Target, the Holliday junction resolvase RecU from Sebaldella: MQKVVNKMNVGKRFEADIKASVPQNILFYRFKDSANFGGANAGEFSRFTPRNVCDCFMFKAPYLYLLELKTTQGKTYSLNKSAYNQLESFKKLGDFENSVKAFIINFRELEKTYLVTTHELEKFLLRTGKKSIKAIECAEIGILINQKKLRTNYRYEIEDIFNLDKEHQVLKLFKENY

Starting minibinder, 74 residues: NLNDEQIELLAKFFLALALMLFDDDDDDEDDDEEFDEFVKVMAKDIKEQNSRFFTEEQSDEAVELAREYRKEFK

Here is the predicted structure of the unmutated complex.
Amino acid sequence: MQKVVNKMNVGKRFEADIKASVPQNILFYRFKDSANFGGANAGEFSRFTPRNVCDCFMFKAPYLYLLELKTTQGKTYSLNKSAYNQLESFKKLGDFENSVKAFIINFRELEKTYLVTTHELEKFLLRTGKKSIKAIECAEIGILINQKKLRTNYRYEIEDIFNLDKEHQVLKLFKENY
Amino acid sequence: NLNDEQIELLAKFFLALALMLFDDDDDDEDDDEEFDEFVKVMAKDIKEQNSRFFTEEQSDEAVELAREYRKEFK
Repeated sequence: MQKVVNKMNVGKRFEADIKASVPQNILFYRFKDSANFGGANAGEFSRFTPRNVCDCFMFKAPYLYLLELKTTQGKTYSLNKSAYNQLESFKKLGDFENSVKAFIINFRELEKTYLVTTHELEKFLLRTGKKSIKAIECAEIGILINQKKLRTNYRYEIEDIFNLDKEHQVLKLFKENY
Repeated sequence: NLNDEQIELLAKFFLALALMLFDDDDDDEDDDEEFDEFVKVMAKDIKEQNSRFFTEEQSDEAVELAREYRKEFK
């Protein structure tokens, strides 16, 4: 019975492994669905519940990540309607200081996981005309999150995404000033 | 436990998230009530998921700071 549930919930397993990987000095919050924010004033207020924002956020002062968590079996992540809706929701959310909106994309067969900001993902999709992104392309525009395999699950080096300023920003600067 | 600097930054994130969700630019009293409820519910939910980071007093402080910051931008 648990094995059947685990097979049906590979996305939930990935989310659980990410949560379990968050060190004590990083605040992790999983956004809840609208039922937890609707209350007696369900109408317009419930449309803006944190569940509609993204999957979770991680906060290590002064930096905030708003994160969508995605897992795929093969070498290519294909964006479905849900992924495009998430990109649109992130656009409506707008930008604010010290925050980054991103997808964490897990390629299970490759045992590779990357953070790709929505800015870089959208630039890639527009530049290429594609509706998908390969793991090797995520490596070019995003940040590798190192992972370690345990007996039945994974742990991810979450602090890798809080140290991106030196290399990620340097790469962006070179691309922008050629 | 969060220190005072981290509580202030969290309050600014509450404000930023709420402003993004309530981008109505009129001075409607209902917008203030929705902001207040959103910040309170979010702070409570975050505390429940991260109880070792917060006391109840720290959660209340973050909410109050977010309200103060909002007044400065409205």

The site is largely hydrophobic. The binder's first helix lies against target F59, L64, L93 and F96, its second against target Y29, F37, F45 and F57, and the following loop along target Q24 to F28. Every structure and effect below comes from a model, with no experimental test. Mutations always refer to the binder.

## Variant 1

Binder F13 packs against target L64 and F96, while Q49 meets target Y29 and hydrogen-bonds to R30's backbone. What do F13N and Q49R do?

Result: Predicted binding is essentially unchanged. The binder shifts, placing N13 against target F59 and L64 and R49 against Y29 and D33. New packing elsewhere may offset the lost salt bridge between binder D45 and target K32.

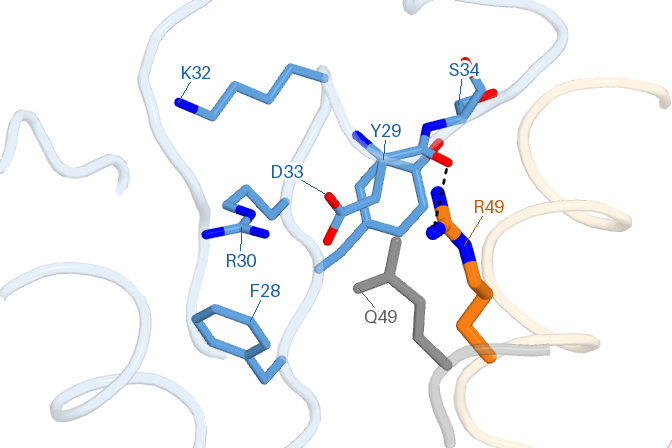
Q49R near target Y29, R30 and D33, with the old side chain gray, the new one orange and the target blue. Each close-up shows one of several predicted models, with close polar atoms joined by dashes; only those that persist from model to model count as bonds in the text.

## Variant 2

L9 touches target F59, A61 and P62, E37 touches target F45, and V41 touches target F37. How do L9I, E37R and V41K fare?

Result: The predicted effect is neutral. I9 keeps target F59 and P62, R37 only grazes F45, and K41 still reaches F37, despite the like charge of target K32 nearby.

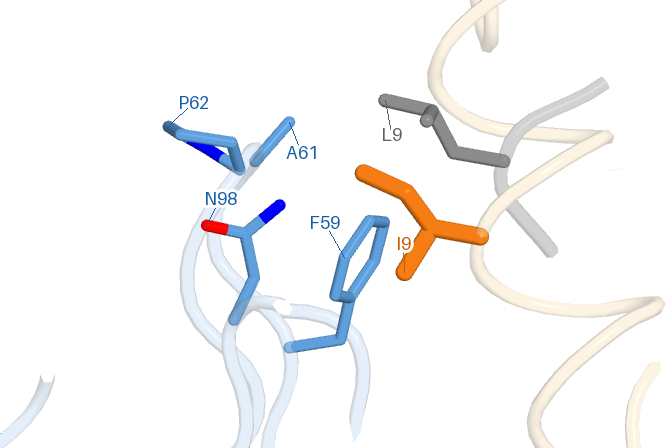
L9I beside target F59, A61 and P62.

## Variant 3

N50 rests on target L27 and hydrogen-bonds to F28's backbone. What if N50M joins L9Y and F13M, which face target F59 and L64 respectively?

Result: The variant is predicted to bind more weakly and cannot be placed reliably. Methionine cannot make asparagine's hydrogen bond, one possible cause.

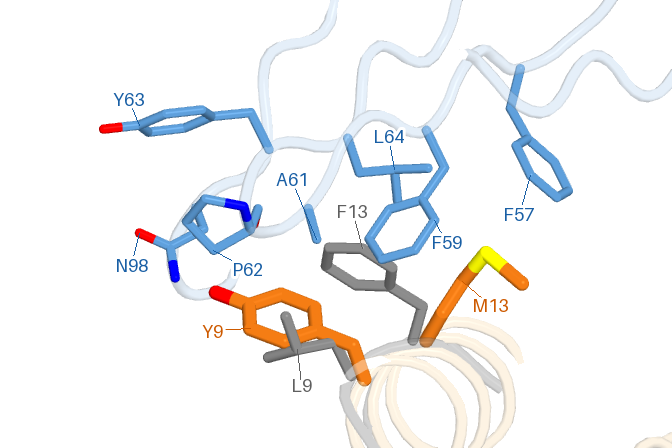
L9Y and F13M, overlaid on the earlier pose, near target F59 and L64.

## Variant 4

E34 has no consistent partner, and Q49 bonds to the target's backbone. What comes of E34W with Q49L?

Result: The pair is predicted to destabilize the complex, leaving its geometry uncertain. Leucine's inability to hydrogen-bond may contribute.

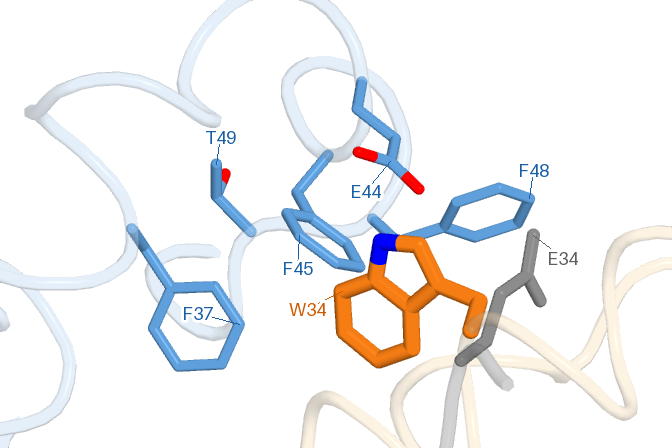
E34W near target F45 and F48.

## Variant 5

L10 contacts target L27 and F59, A16 contacts F96, E37 contacts F45, and M42 brushes F31, F37 and P50. What about L10M, A16G, E37Q and M42H?

Result: Predicted binding falls sharply, with no trustworthy pose. Glycine may loosen the first helix, and histidine may suit its hydrophobic surroundings poorly.

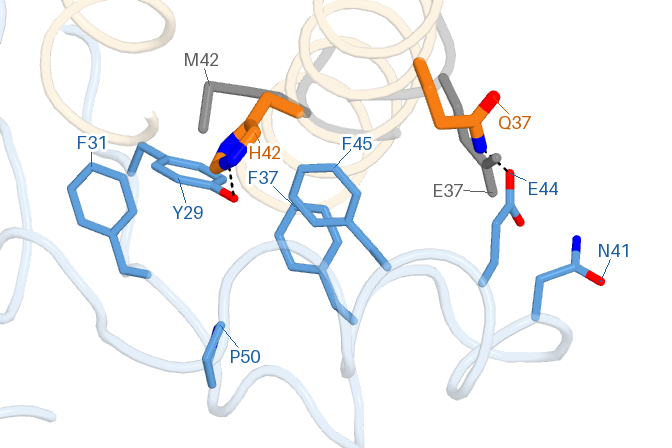
M42H and E37Q near target F31, F37 and F45.

## Variant 6

L9 and L10 share target F59, L17 grazes target L66, and F53 covers target N25 to L27. How do L9F, L10Q, L17F and F53L play out?

Result: The predicted effect is negative, and the binder's placement is unclear. Glutamine on a hydrophobic surface is one suspect among four.

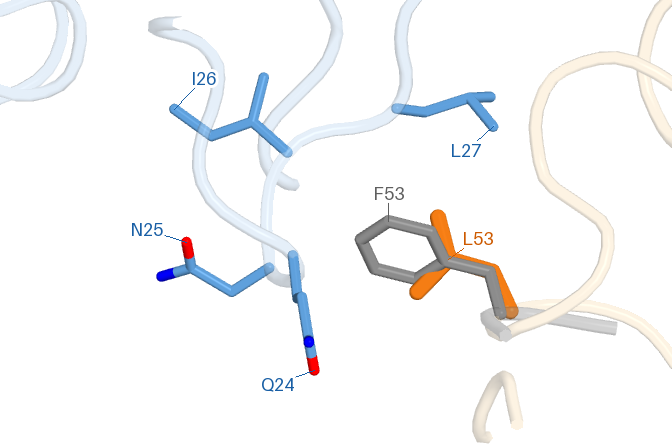
F53L beside target N25, I26 and L27.

## Variant 7

L10 and F54 both lean on target L27. What happens with L10G and F54W?

Result: This is predicted to diminish binding. W54 keeps target L27, but G10 makes no lasting contact and binder F53 loses target I26. Removing the leucine probably leaves a gap.

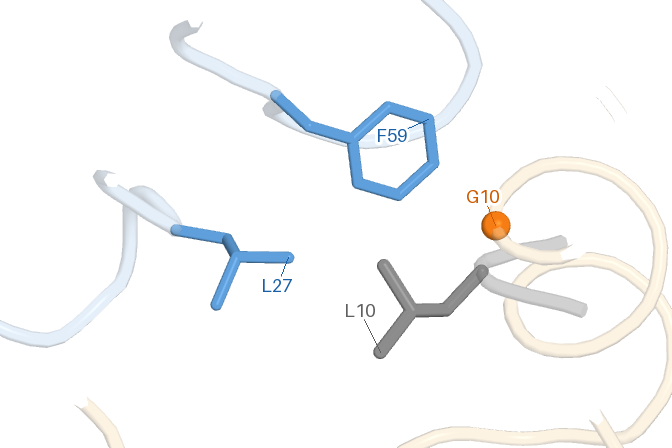
L10G opposite target L27 and F59.

## Variant 8

L9 sits by target F59, F13 and M20 share target F96, and E34 has no regular partner. Do L9V, F13W, M20F and E34Q matter?

Result: Predicted affinity stays about level. W13 spreads across target F31, F57, L64 and L66, F20 meets K92 and L93, and V9 keeps only F59. Gains and losses may cancel.

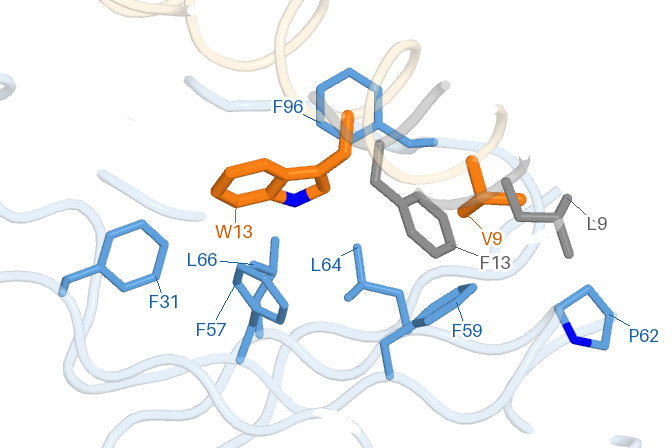
F13W and L9V among target F31, F57, F59 and L64.

## Variant 9

L2 has no stable contact, M42 brushes target F37, I46 fills a patch of target L27, Y29 and F57, and F53 also covers L27. What follows from L2V, M42R, I46T and F53V?

Result: The set is predicted to destabilize the complex severely, and no dependable pose emerges. Bringing a charge and a hydroxyl into hydrophobic packing is plausibly costly.

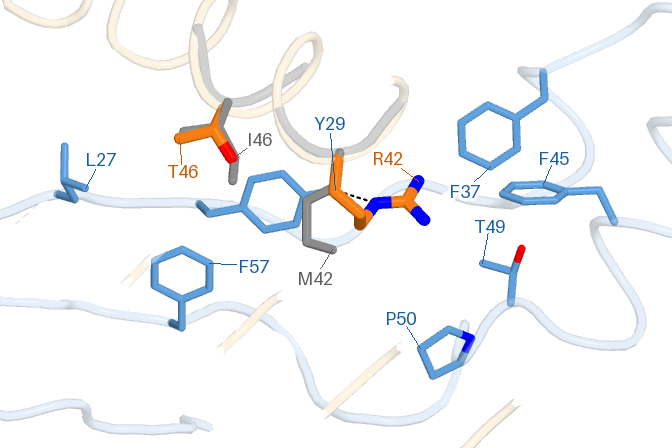
M42R and I46T near target Y29, F37 and F57.

## Variant 10

F38 packs against target P50, while F22 has no settled partner. How does the binder take F22I and F38L?

Result: Weaker binding is predicted, with an unresolved pose. Either ring might support the interface or the binder's own fold.

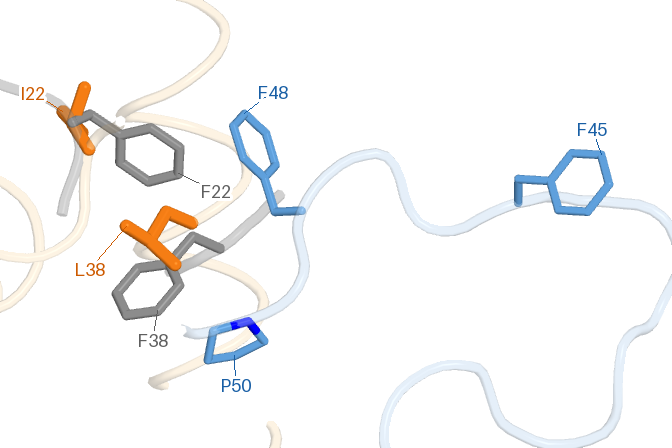
F38L and F22I near target F45, F48 and P50.

## Variant 11

Q6 grazes target F59 and A61, L10 packs against F59, L21 grazes V53, and R52 touches Q24. What do Q6R, L10P, L21E and R52F bring?

Result: They are predicted to diminish binding, and the model finds no convincing arrangement. Proline likely disrupts the first helix.

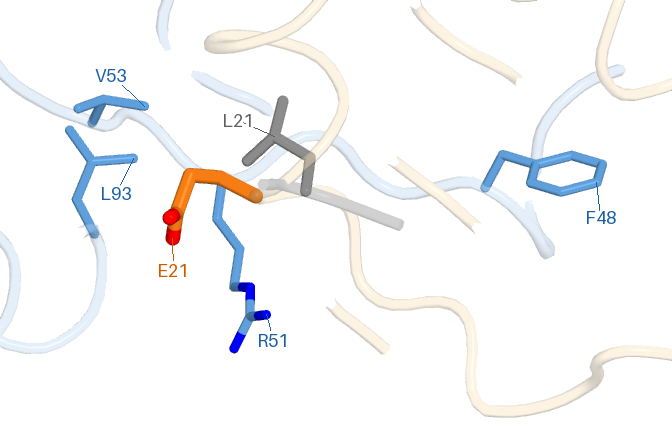
L21E near target R51 and V53.

## Variant 12

Still on the starting design, L9 meets target F59, A61 and P62, and F13 meets L64 and F96. What about L9I with F13L?

Result: The pair is predicted to stabilize the complex and becomes the best design so far. I9 keeps those partners, while L13 reaches target F57, F59 and L64. The binder shifts, bringing its L17, L21 and F22 onto target F57, F31 and R47. Variant 1 gained those three contacts without benefit, so leucine's own fit may matter.

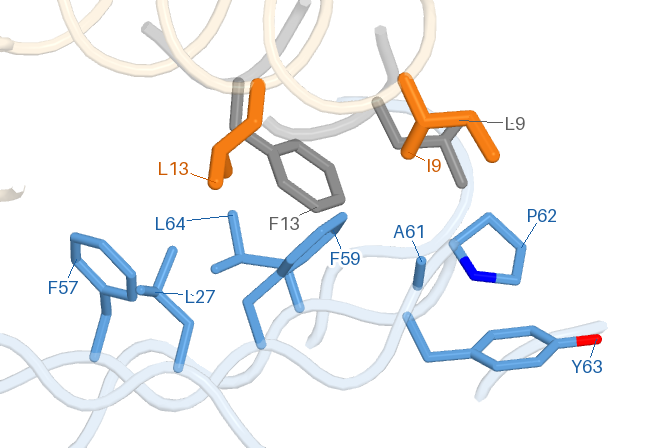
F13L and L9I against target F57, F59 and L64.

## Variant 13

L13 now touches target F57, F59 and L64, M20 touches L66, L93 and F96, and F53 spans N25 to L27. What do L13I, M20V and F53W change?

Result: The predicted effect is negative. In a shifted pose, I13 loses target F57 and V20 loses L66 and F96. That thinner packing seems to outweigh new bonds to target Q24 and R51.

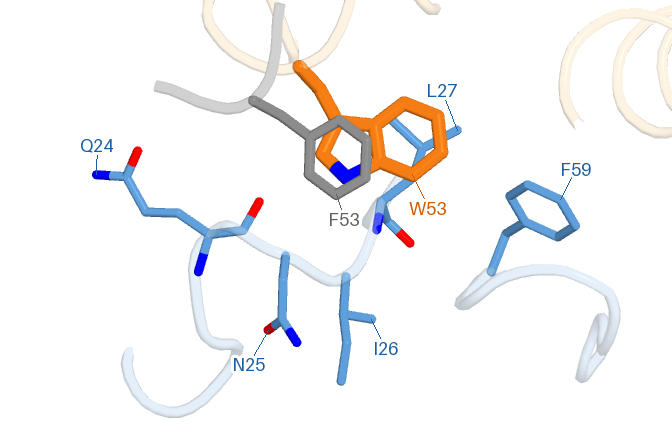
F53W beside target Q24, I26 and L27.

## Variant 14

L17 rests on target F57, D45 and Q49 both contact target Y29, and D45 pairs with K32. How do L17Y, D45S and Q49H fare?

Result: The variant is predicted to bind much more weakly. Y17 adds target F31, S45 keeps the Y29 hydrogen bond without the salt bridge, and H49 loses the bond to R30. Variant 1 tolerated similar losses, so contacts alone leave this drop unexplained.

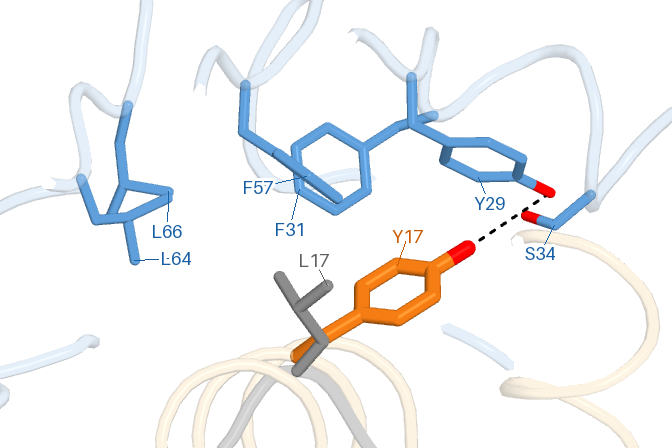
L17Y near target F31 and F57.

## Variant 15

M20 lies against target L66, L93 and F96, L21 against F31, F48 and V53, and I46 against L27, Y29 and F57. What happens with M20Y, L21N and I46V?

Result: The trio is predicted to boost binding and joins the best design so far. The pose moves, and Y20 packs against target R51, V53, K92 and L93 while hydrogen-bonding to S89. N21 bonds to target R51's backbone, and V46 keeps Y29 and F57. Pairing polar groups at the patch's edge plausibly helps.

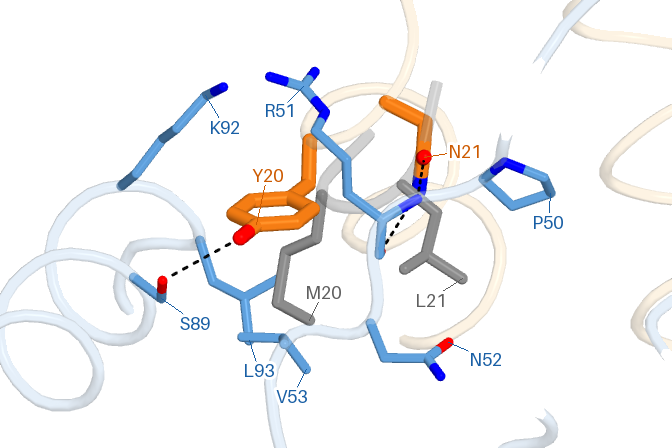
M20Y and N21's mutation, L21N, near target R51 and S89, with the old binder overlaid on the new pose.

## Variant 16

L17 now touches target F31 and E37 touches target F45, while L15 and D28 lack steady partners. What do L15F, L17I, D28E and E37L do?

Result: Tighter binding is predicted, and all four carry forward. I17 adds target V53 and L37 adds F48, while F15 and E28 remain unengaged. Broader hydrophobic packing is the likely reason, though no mutation is isolated.

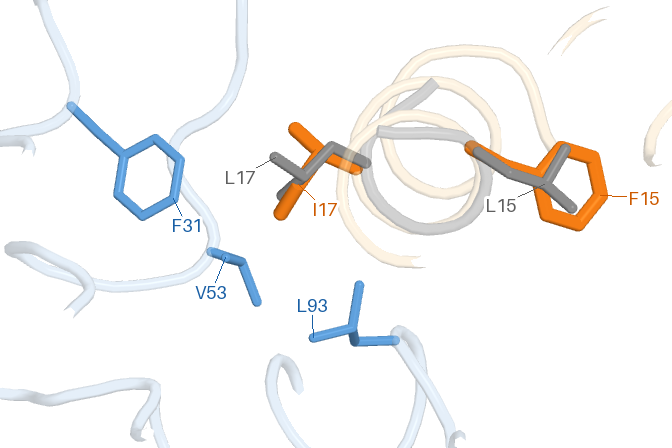
L17I and L15F near target F31, V53 and L93.

## Variant 17

L10 contacts target F59, and F53 covers target N25 to L27. What is the effect of L10F and F53Y?

Result: They are predicted to destabilize the complex. F10 adds target L27 and F57, and Y53 hydrogen-bonds to the backbone of N25 to L27. However, binder L2, I9 and F38 each lose a contact, suggesting the added bulk unsettles the fit.

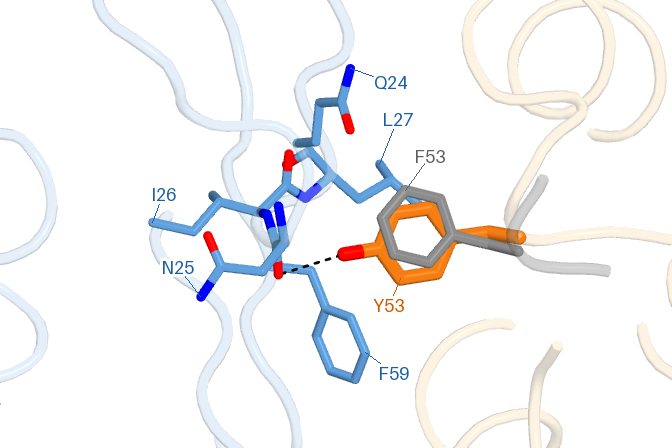
F53Y beside target N25, I26 and L27.

## What this target wants

The best design overall is variant 16, carrying L9I, F13L, L15F, L17I, M20Y, L21N, D28E, E37L and I46V. It has a confidently modelled interface and is predicted to bind far more tightly than the start.

Final sequence: NLNDEQIEILAKLFFAIALYNFDDDDDEEDDDEEFDLFVKVMAKDVKEQNSRFFTEEQSDEAVELAREYRKEFK

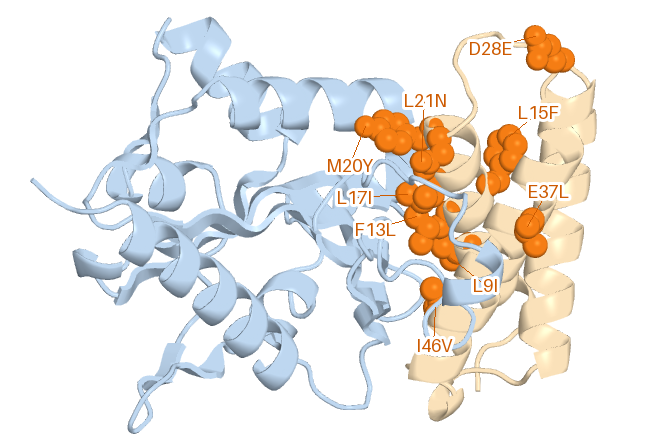
The final complex, with the target pale blue, the binder pale orange and the mutated side chains as orange spheres.

The predictions favor medium-sized aliphatic side chains at binder positions 9, 10, 13 and 17, against target F31, F57, F59 and L64. At the edge, they favor Y20 and N21, which hydrogen-bond to target S89 and R51. On the second helix, hydrophobic L37, F38, M42 and V46 suit the target's aromatic surface, while D45 pairs with target Y29 and K32. In the loop, N50 bonds to the target's backbone and F53 covers target N25 to L27.

Every variant replacing binder L10 or F53 is predicted to bind more weakly, as is every one with an aromatic at 9 or 17 or a polar residue at 42 or 46. Because mutations always came in groups, these are patterns to avoid rather than proven individual causes.